# Reading an antibody interface, one mutant at a time

The target is a peptidase A1 domain-containing protein from Opisthorchiidae.

Target sequence: MHSQGLITRRVFSFVFKRGGVDGTVIFGEFSKDQIRGRVHYVPLVHSSPTVTSWIVQVESITCEDGTSLVDNFSALLDTGSSRSYLPRILVDRLFSGVWAITSANGDIPCSAREEMPKLIVNLHRFHLSWLPKQYIVQLDTGLCQPGIQAIDPSVPVEAVLGLSFLRHSITVFDADSLRVGFAGIV

Starting antibody Fv (heavy chain H: and light chain L:, each numbered sequentially): VH: QVQLLQGGAGLLKPSETLSLTCAVYGGAFKRLKLSWIRQPPGKGLEWIGEINAQGLTAYNPSLESRISISVDTSKNQVFLRVRFVTAADTAVYFCSGKFYDEEINSIIQIWGQGTMVTVSS VL: DIVMTQSPLSLPVTPGEPASISCRSSQSLEDFQGNTNLVWYLQKPGQAPHLLIYLVSIRASGVPGRFSGSGSGTDFTLKISRVEVEDVGVYYCMQRTPDSDTFGQGTKLEIK

Predicted starting complex, target first:
């Protein structure tokens, strides 16, 4: 409804409370009191005069010590996906030892959260931490499953960053400036 | 082993456009993140800007109106242009790239040899 | 704009002595997750700079263990536990934020 003057800017934010299960969508500008720190923006990839998809460039995903797991791919930000779907080389490098102890249902021991590395998602001039407790999800059974899977090669995007990534920060979708912002949760 | 080789003319008159190149050898250009940095004679380092393999840039705000950085992926080259040069633009210009080195499984930073640019009055 | 201020600007040292270089930013370099992108470079005479320390405290490949980095917020330190003759040169800190990279003015380490 931007063209009708109902919303002065084409901006929305996906916001989680710390420890919350579901996200909330906020339309338009938000006050600085709703975030911790400032918003860090990255540009959209494949931009046209209108936004067709929320795709950003991921320059690399590394371990905390700088070891690179995967370089240079684009990712769709998808608040409708519970998991993230990433290039197979990352998934193989990160979870290869875990597959040996994975049940038929894809369950893994939650102790993996203690042994798996902190990941650094490197974007355009900005990076985000992604912790084992964030990318390994605990089920009602008390067992865990990876919140990261290999992207299906038939899908027309290189990667999807879903809620296993997005729920740990505020994500700002700015159609006017053709960019995505990240900010801390209060 | 990745190498950065710089090219471009080093003597300019005021108001001309500086054009420099940085050629990338021995590495995967698609993983490129490359910066331009300059150093006036006897002075410290100044960041000019950065570009990645997708052409996304960031520029020093004080220089932004006069500079452009571009990439030609077919030639594995990065270019710097500085418009309307003055004597204040006299410096050694470096390109520097961050690359993943598979032998050590780590990101490293490699520098070009530097290009001396003089803007004469 | 973030201003990076180094001290001292000149550091004469006898080989075998420790050395310490301070770098202060005009504002906090921490992002909302507590991460800081602060880098140290050494430029030896007649050479391009080379990476010593990144992310405040991580030594680059091939950098001797006598180099260490520390700090948080606005205050950062590079330490050399025992200076060697090959350590001569100009040391720069650099901050990196989404907006820009900014160098300190440099600290010239000399043998005396």
């Amino acid at each position: 409804m931007h063209s009708q003057g109902l919303i002065t800017r084409r901006v929305f934010s996906f916001v989680f409370k710390r420890g919350g299960v579901d996200g909330t969508v906020i339309f338009g500008e938000f006050s600085k009191d709703q975030i911790r720190g400032r918003v860090h923006y990255v540009p959209l990839v494949h931009s046209s005069p209108t936004v067709t998809s929320w795709i950003v460039q991921v320059e690399s995903i590394t371990c905390e010590d700088g070891t690179s797991l995967v370089d240079n791919f684009s990712a769709l930000l998808d608040t409708g996906s519970s998991r993230s779907y990433l290039p197979r080389i990352l998934v193989d490098r990160l979870f290869s030892g875990v597959w040996a102890i994975t049940s038929a249902n894809g369950d893994i021991p939650c102790s993996a959260r203690e042994e798996m590395p902190k990941l650094i998602v490197n974007l355009h001039r900005f990076h985000l931490s992604w912790l084992p407790k964030q990318y390994i999800v605990q089920l009602d059974t008390g067992l865990c499953q990876p919140g990261i899977q290999a992207i299906d090669p038939s899908v027309p995007v290189e990667a999807v960053l879903g809620l296993s990534f997005l729920r740990h920060s505020i994500t700002v979708f700015d159609a006017d400036s053709l960019r995505v912002g990240f900010a801390g949760i209060v | 082993q990745v190498q950065l080789l710089q090219g471009g003319a080093g003597l300019l008159k005021p108001s001309e456009t500086l054009s420099l190149t940085c050629a990338v050898y021995g590495g995967a250009f698609k993983r490129l993140k490359l910066s331009w940095i300059r150093q006036p004679p006897g002075k410290g380092l100044e960041w000019i800007g950065e570009i990645n393999a997708q052409g996304l840039t960031a520029y020093n705000p004080s220089l932004e109106s006069r500079i452009s950085i571009s990439v030609d992926t077919s030639k594995n080259q990065v270019f710097l242009r500085v418009r309307f040069v003055t004597a204040a633009d006299t410096a050694v210009y470096f390109c520097s790239g961050k690359f993943y080195d598979e032998e050590i499984n780590s990101i490293i930073q490699i520098w070009g040899q530097g290009t001396m640019v003089t803007v004469s009055s | 704009d973030i201003v990076m201020t180094q001290s001292p600007l000149s550091l004469p040292v006898t080989p075998g002595e420790p050395a310490s270089i301070s770098c202060r930013s005009s504002q906090s370099l921490e992002d909302f997750q507590g991460n800081t992108n602060l880098v140290w470079y050494l430029q030896k005479p007649g050479q391009a700079p080379h990476l010593l320390i990144y992310l405040v405290s991580i030594r680059a490949s091939g950098v001797p263990g006598r180099f260490s980095g520390s700090g948080s917020g606005t205050d950062f330190t590079l330490k050399i536990s025992r200076v060697e003759v090959e350590d001569v040169g100009v040391y720069y800190c650099m901050q990196r934020t989404p907006d820009s990279d900014t160098f300190g003015q440099g600290t010239k380490l000399e043998i005396k």

All structures and outcomes here are computed predictions, judged at the binding interface, rather than measurements.

## 1. H:N52H

What does H:N52H do to binding?

Prediction: Very little. In CDR-H2, H:Asn52 hydrogen-bonds to target Glu59, whereas histidine rests against it. That contact, with new packing by nearby binder residues, may offset the lost bond. The starting design remains the reference, the best design so far.

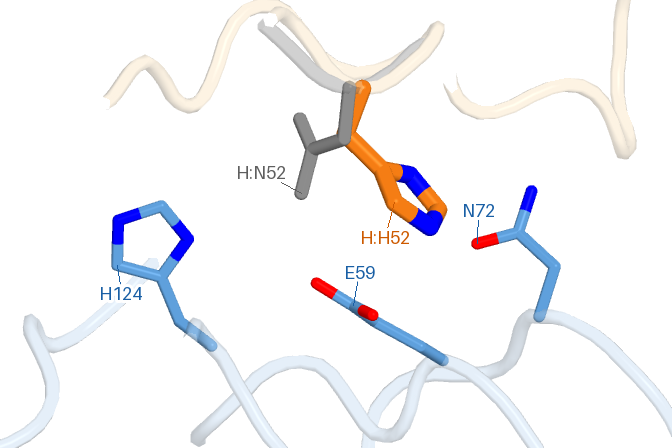
H:N52H with target Glu59, Asn72 and His124; in close-ups, the old side chain is gray, the new one orange and target residues blue. These views use one predicted model apiece and draw its polar contacts as dashes; some don't hold up in repeat predictions, and the text doesn't count them.

## 2. H:Y100D + L:F32K

Would H:Y100D + L:F32K strengthen the binder's grip?

Prediction: No, it weakens it greatly. In the reference, H:Tyr100 of CDR-H3 lies against target Ser68, while L:Phe32 of CDR-L1 nestles among target His40, Phe126, Leu128, Phe182 and their neighbors. The mutant cannot be placed reliably on the target. Putting a charge in that largely hydrophobic patch is plausibly costly, but either substitution could be responsible. Neither is kept.

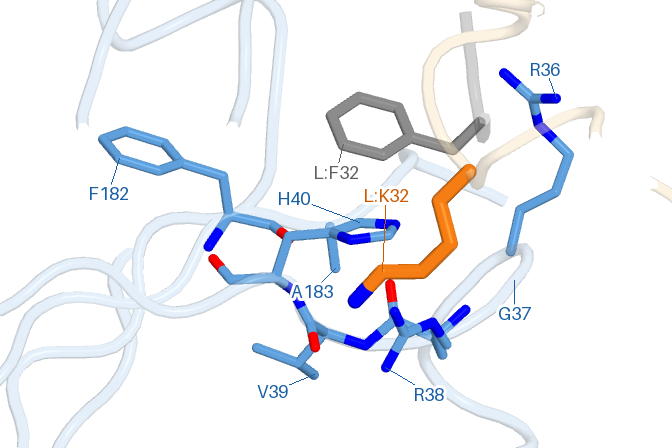
L:F32K laid onto the reference pose, with target Arg36 through His40, Phe182 and Ala183.

## 3. H:N105L

If we swap in H:N105L, does the binder hold on any differently?

Prediction: Yes, it holds on better. H:Asn105 in CDR-H3 only grazes target Thr67 and Ser68, and leucine makes no lasting contact. Elsewhere, L:Asp31 gains a hydrogen bond to target His127, but L:Phe32 loses some packing and H:Glu102 approaches the like-charged target Asp71. These mixed shifts do not clearly explain the gain. This mutant becomes the reference.

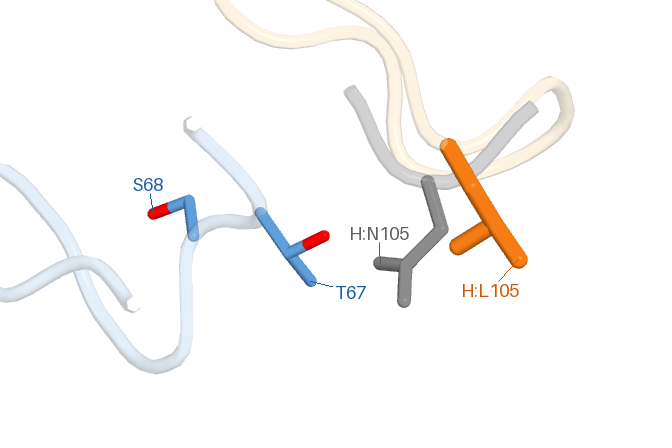
H:N105L with target Thr67 and Ser68.

## 4. L:T97S

Assume L:T97S is introduced. Is binding expected to drop?

Prediction: No, it stays about level. L:Thr97 in CDR-L3 hydrogen-bonds to target Arg125 through its own backbone. Serine keeps that bond, which probably makes threonine's methyl group dispensable. The reference is unchanged.

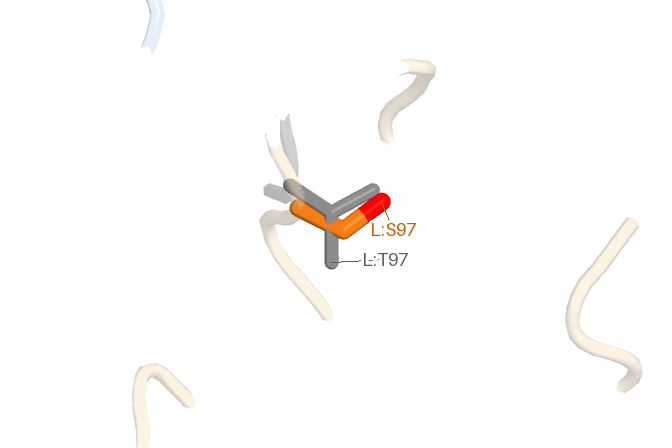
L:T97S, with no target residue near enough to draw.

## 5. H:L56M

Does the H:L56M mutant bind less well than the reference?

Prediction: No, about as well. H:Leu56 in CDR-H2 sits against target Pro43 and His124. Methionine, also hydrophobic but more flexible, preserves those contacts and reaches target Gln57 without a clear benefit. Leucine stays.

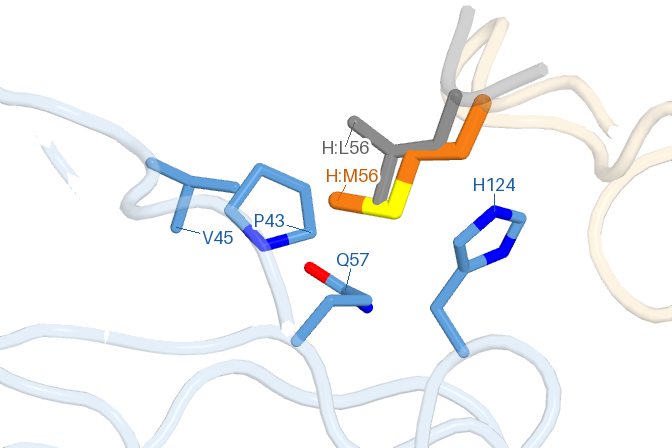
H:L56M with target Pro43, Val45, Gln57 and His124.

## 6. L:I58V

Can you say whether L:I58V raises binding?

Prediction: It doesn't; binding is essentially flat. L:Ile58 in CDR-L2 leans on target Asp65, and so does the shorter valine. Isoleucine's extra carbon seems to add little here. The reference stands.

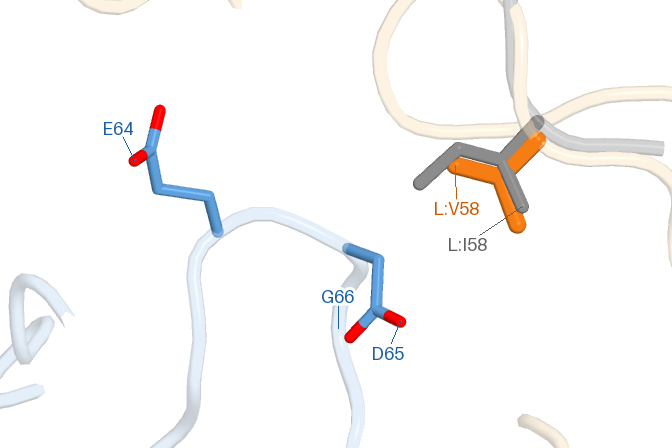
L:I58V with target Glu64, Asp65 and Gly66.

## 7. H:Y100W + L:R96Y

Briefly, how does H:Y100W + L:R96Y affect binding?

Prediction: It improves it. H:Tyr100 lies against target Thr67 and Ser68, whereas tryptophan settles on target Gly66 and hydrogen-bonds to its backbone. Glycine has no side chain, which can let a broad ring come close. In CDR-L3, L:Arg96 holds a positive charge near target Arg125, while the neutral tyrosine just brushes that residue.

The new bond, relief of repulsion, or both may outweigh the loss of a salt bridge between H:Arg31 and target Asp71. The effects cannot be separated, and both substitutions enter the reference.

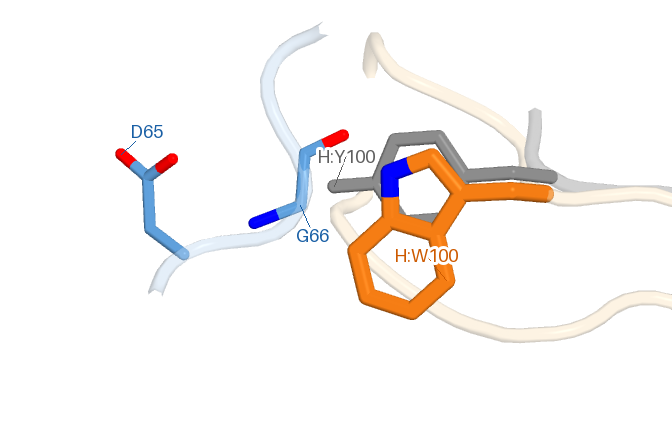
H:Y100W with target Asp65 and Gly66, the old binder laid onto the new pose.

## 8. H:I108V

Would H:I108V tighten the grip on the target?

Prediction: No, it weakens the grip. Neither isoleucine nor valine at this CDR-H3 position stays in touch with the target, so direct contacts do not explain the loss. The larger side chain may help support the loop. H:Ile108 is retained.

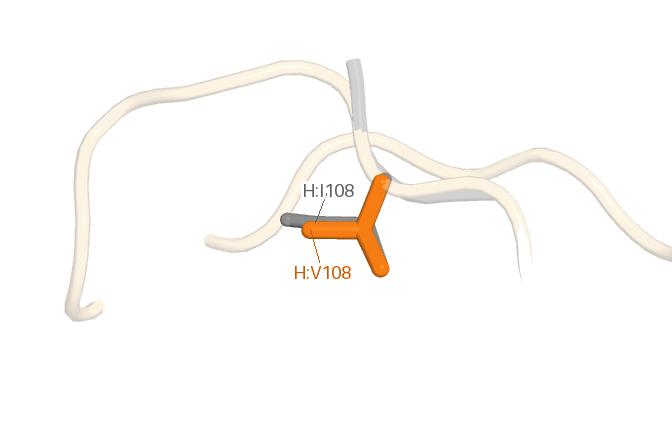
H:I108V, the old binder laid onto the new pose, with no target residue close enough to show.

## 9. L:D99Y

With L:D99Y swapped in, does the binder's hold change?

Prediction: Yes, it loosens. In the current reference, L:Asp99 of CDR-L3 only skims target Arg125. Tyrosine lies against target Tyr41 and hydrogen-bonds to the backbone of target Val39, while H:Leu56 loses touch with target Val45. Fitting the ring in may cost more than its contacts return, though the cause is unclear. Aspartate stays.

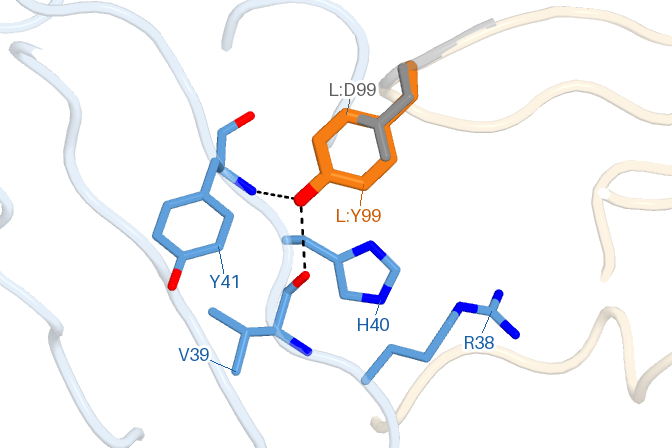
L:D99Y with target Arg38, Val39, His40 and Tyr41.

## 10. H:A58N

Suppose H:A58N is introduced. Should we expect binding to drop?

Prediction: Yes, sharply. H:Ala58 in CDR-H2 sits against target Arg125, which H:Trp47, H:Glu50 and L:Asp101 also engage. No dependable binding arrangement emerges for the mutant. A larger, polar side chain may simply not fit this crowded spot, and alanine is kept.

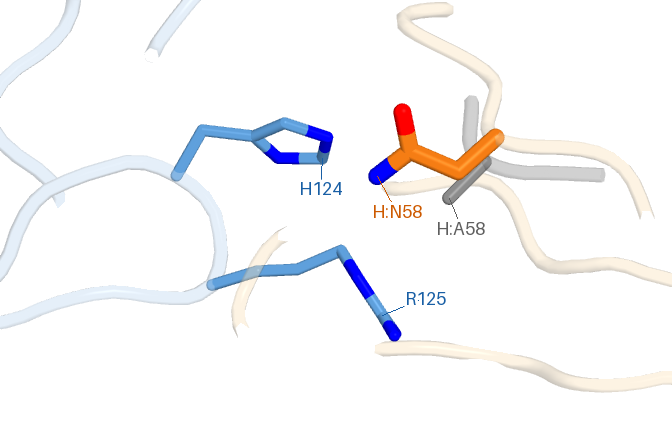
H:A58N laid onto the reference pose, with target His124 and Arg125.

## 11. H:N52Q + H:L56F

Does H:N52Q + H:L56F bind less well than the reference?

Prediction: Yes, far less well. In the reference, H:Asn52 hydrogen-bonds to target Glu59, and H:Leu56 fits against target Pro43, Val45, Gln57 and His124. How the mutant sits on the target is uncertain. Since H:N52H and H:L56M are each tolerated, neither original residue appears essential. Glutamine's reach, phenylalanine's rigid bulk or their combination may disturb the fit of CDR-H2. The pair is dropped.

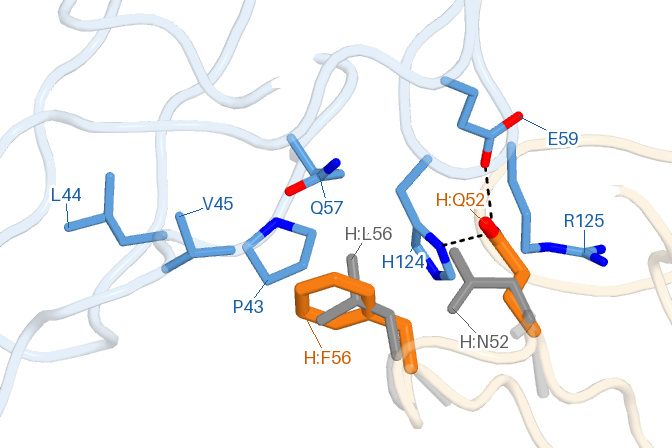
H:N52Q + H:L56F with target residues including Pro43, Val45, Gln57, Glu59 and His124.

## 12. L:D31Y

Can you tell whether L:D31Y raises binding?

Prediction: It doesn't; binding hardly moves. L:Asp31 in CDR-L1 makes glancing contact with target His40 and Phe126. Tyrosine presses against target Phe126 and His127 and hydrogen-bonds to the latter. Next door, however, L:Phe32 loses its contact with target His40 and its backbone bond to target Arg36, so gains and losses may cancel. The reference keeps aspartate.

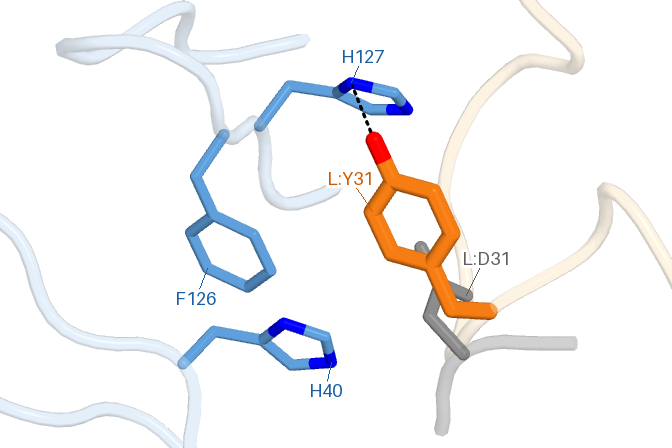
L:D31Y with target His40, Phe126 and His127.

## 13. H:T57A + L:D101S

In short, what does H:T57A + L:D101S mean for binding?

Prediction: No real change. In CDR-H2, the backbone bond from H:Thr57 to target His124 fades to a faint contact with alanine. In CDR-L3, serine replaces the salt bridge from L:Asp101 to target Arg125 with a hydrogen bond. L:Tyr96 also gains a hydrogen bond to that arginine, so neutral partners may compensate for the missing charge. Neither substitution is carried forward.

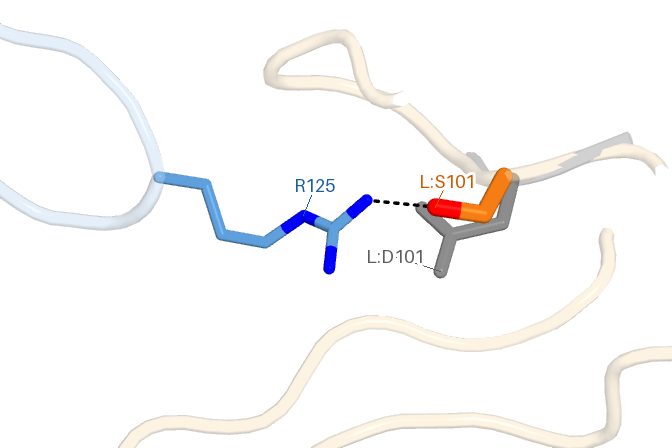
L:D101S with target Arg125.

## 14. H:I107L

Would H:I107L strengthen how the binder grips the target?

Prediction: Yes, it strengthens binding. This CDR-H3 position has no persistent target contact with either side chain. Elsewhere, H:Leu56 leaves target Val45 and H:Thr57 loses its bond to target His124, so the contacts do not account for the gain. Leucine branches farther from the backbone and may suit the loop's shape better. The mutant becomes the reference.

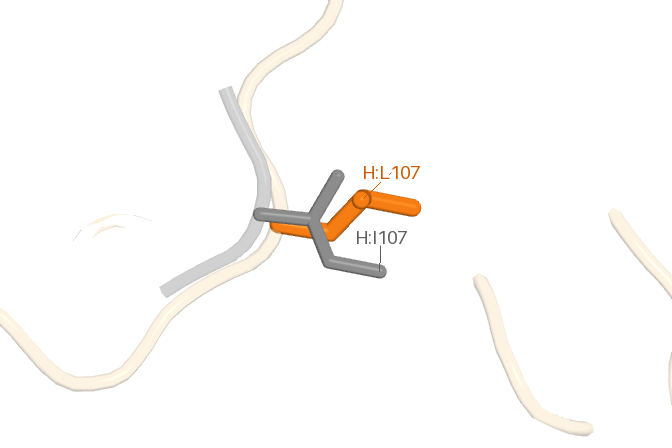
H:I107L, with no target residue within drawing distance.

## 15. L:F32Q

If we swap in L:F32Q, does the binder hold the target any differently?

Prediction: Yes, it loses much of its hold. L:Phe32 fits among target His40, Phe126, Leu128, Ser169, Phe182, Ala183 and Gly184, and its backbone bonds to target Arg36. Glutamine gives all this up and merely rests against Arg36. A polar amide is probably a poor replacement for an aromatic ring in such a nonpolar pocket. Phenylalanine stays.

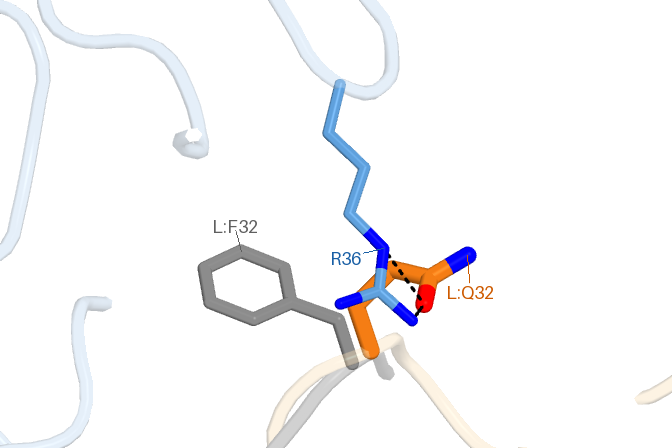
L:F32Q with target Arg36, the old binder laid onto the new pose.

## What this target wants from a binder

The best design carries H:Y100W + H:N105L + H:I107L + L:R96Y. It is predicted to bind far better than the start, and its interface is modelled with confidence.

Final sequence: VH: QVQLLQGGAGLLKPSETLSLTCAVYGGAFKRLKLSWIRQPPGKGLEWIGEINAQGLTAYNPSLESRISISVDTSKNQVFLRVRFVTAADTAVYFCSGKFWDEEILSLIQIWGQGTMVTVSS VL: DIVMTQSPLSLPVTPGEPASISCRSSQSLEDFQGNTNLVWYLQKPGQAPHLLIYLVSIRASGVPGRFSGSGSGTDFTLKISRVEVEDVGVYYCMQYTPDSDTFGQGTKLEIK

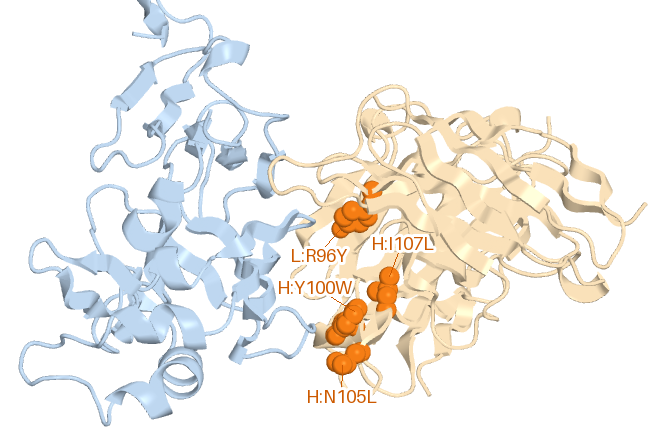
The final complex, with the target pale blue, the binder pale orange and side chains that differ from the start as orange spheres.

The predictions favor a hydrophobic ring at L:Phe32, in the pocket lined by target Phe126, Leu128 and Phe182. Around target Arg125, they favor a small side chain at H:Ala58, set among the aromatic H:Trp47 and the acidic H:Glu50 and L:Asp101, although the last of these charges appears replaceable. H:Lys33 and H:Asn52 provide polar partners for target Glu59, and either leucine or methionine at H:56 suits the surface near target Pro43.

They also favor H:Trp100 against target Gly66 together with the neutral L:Tyr96 beside target Arg125. Away from direct contact, CDR-H3 does best with H:Leu105, H:Leu107 and H:Ile108.

The predictions argue against a polar side chain at L:32, asparagine at H:58, tyrosine at L:99, valine at H:108, and the pairs H:N52Q + H:L56F and H:Y100D + L:F32K. Overall, they favor preserving the fit at the hydrophobic pocket and around target Arg125 over simply adding contacts.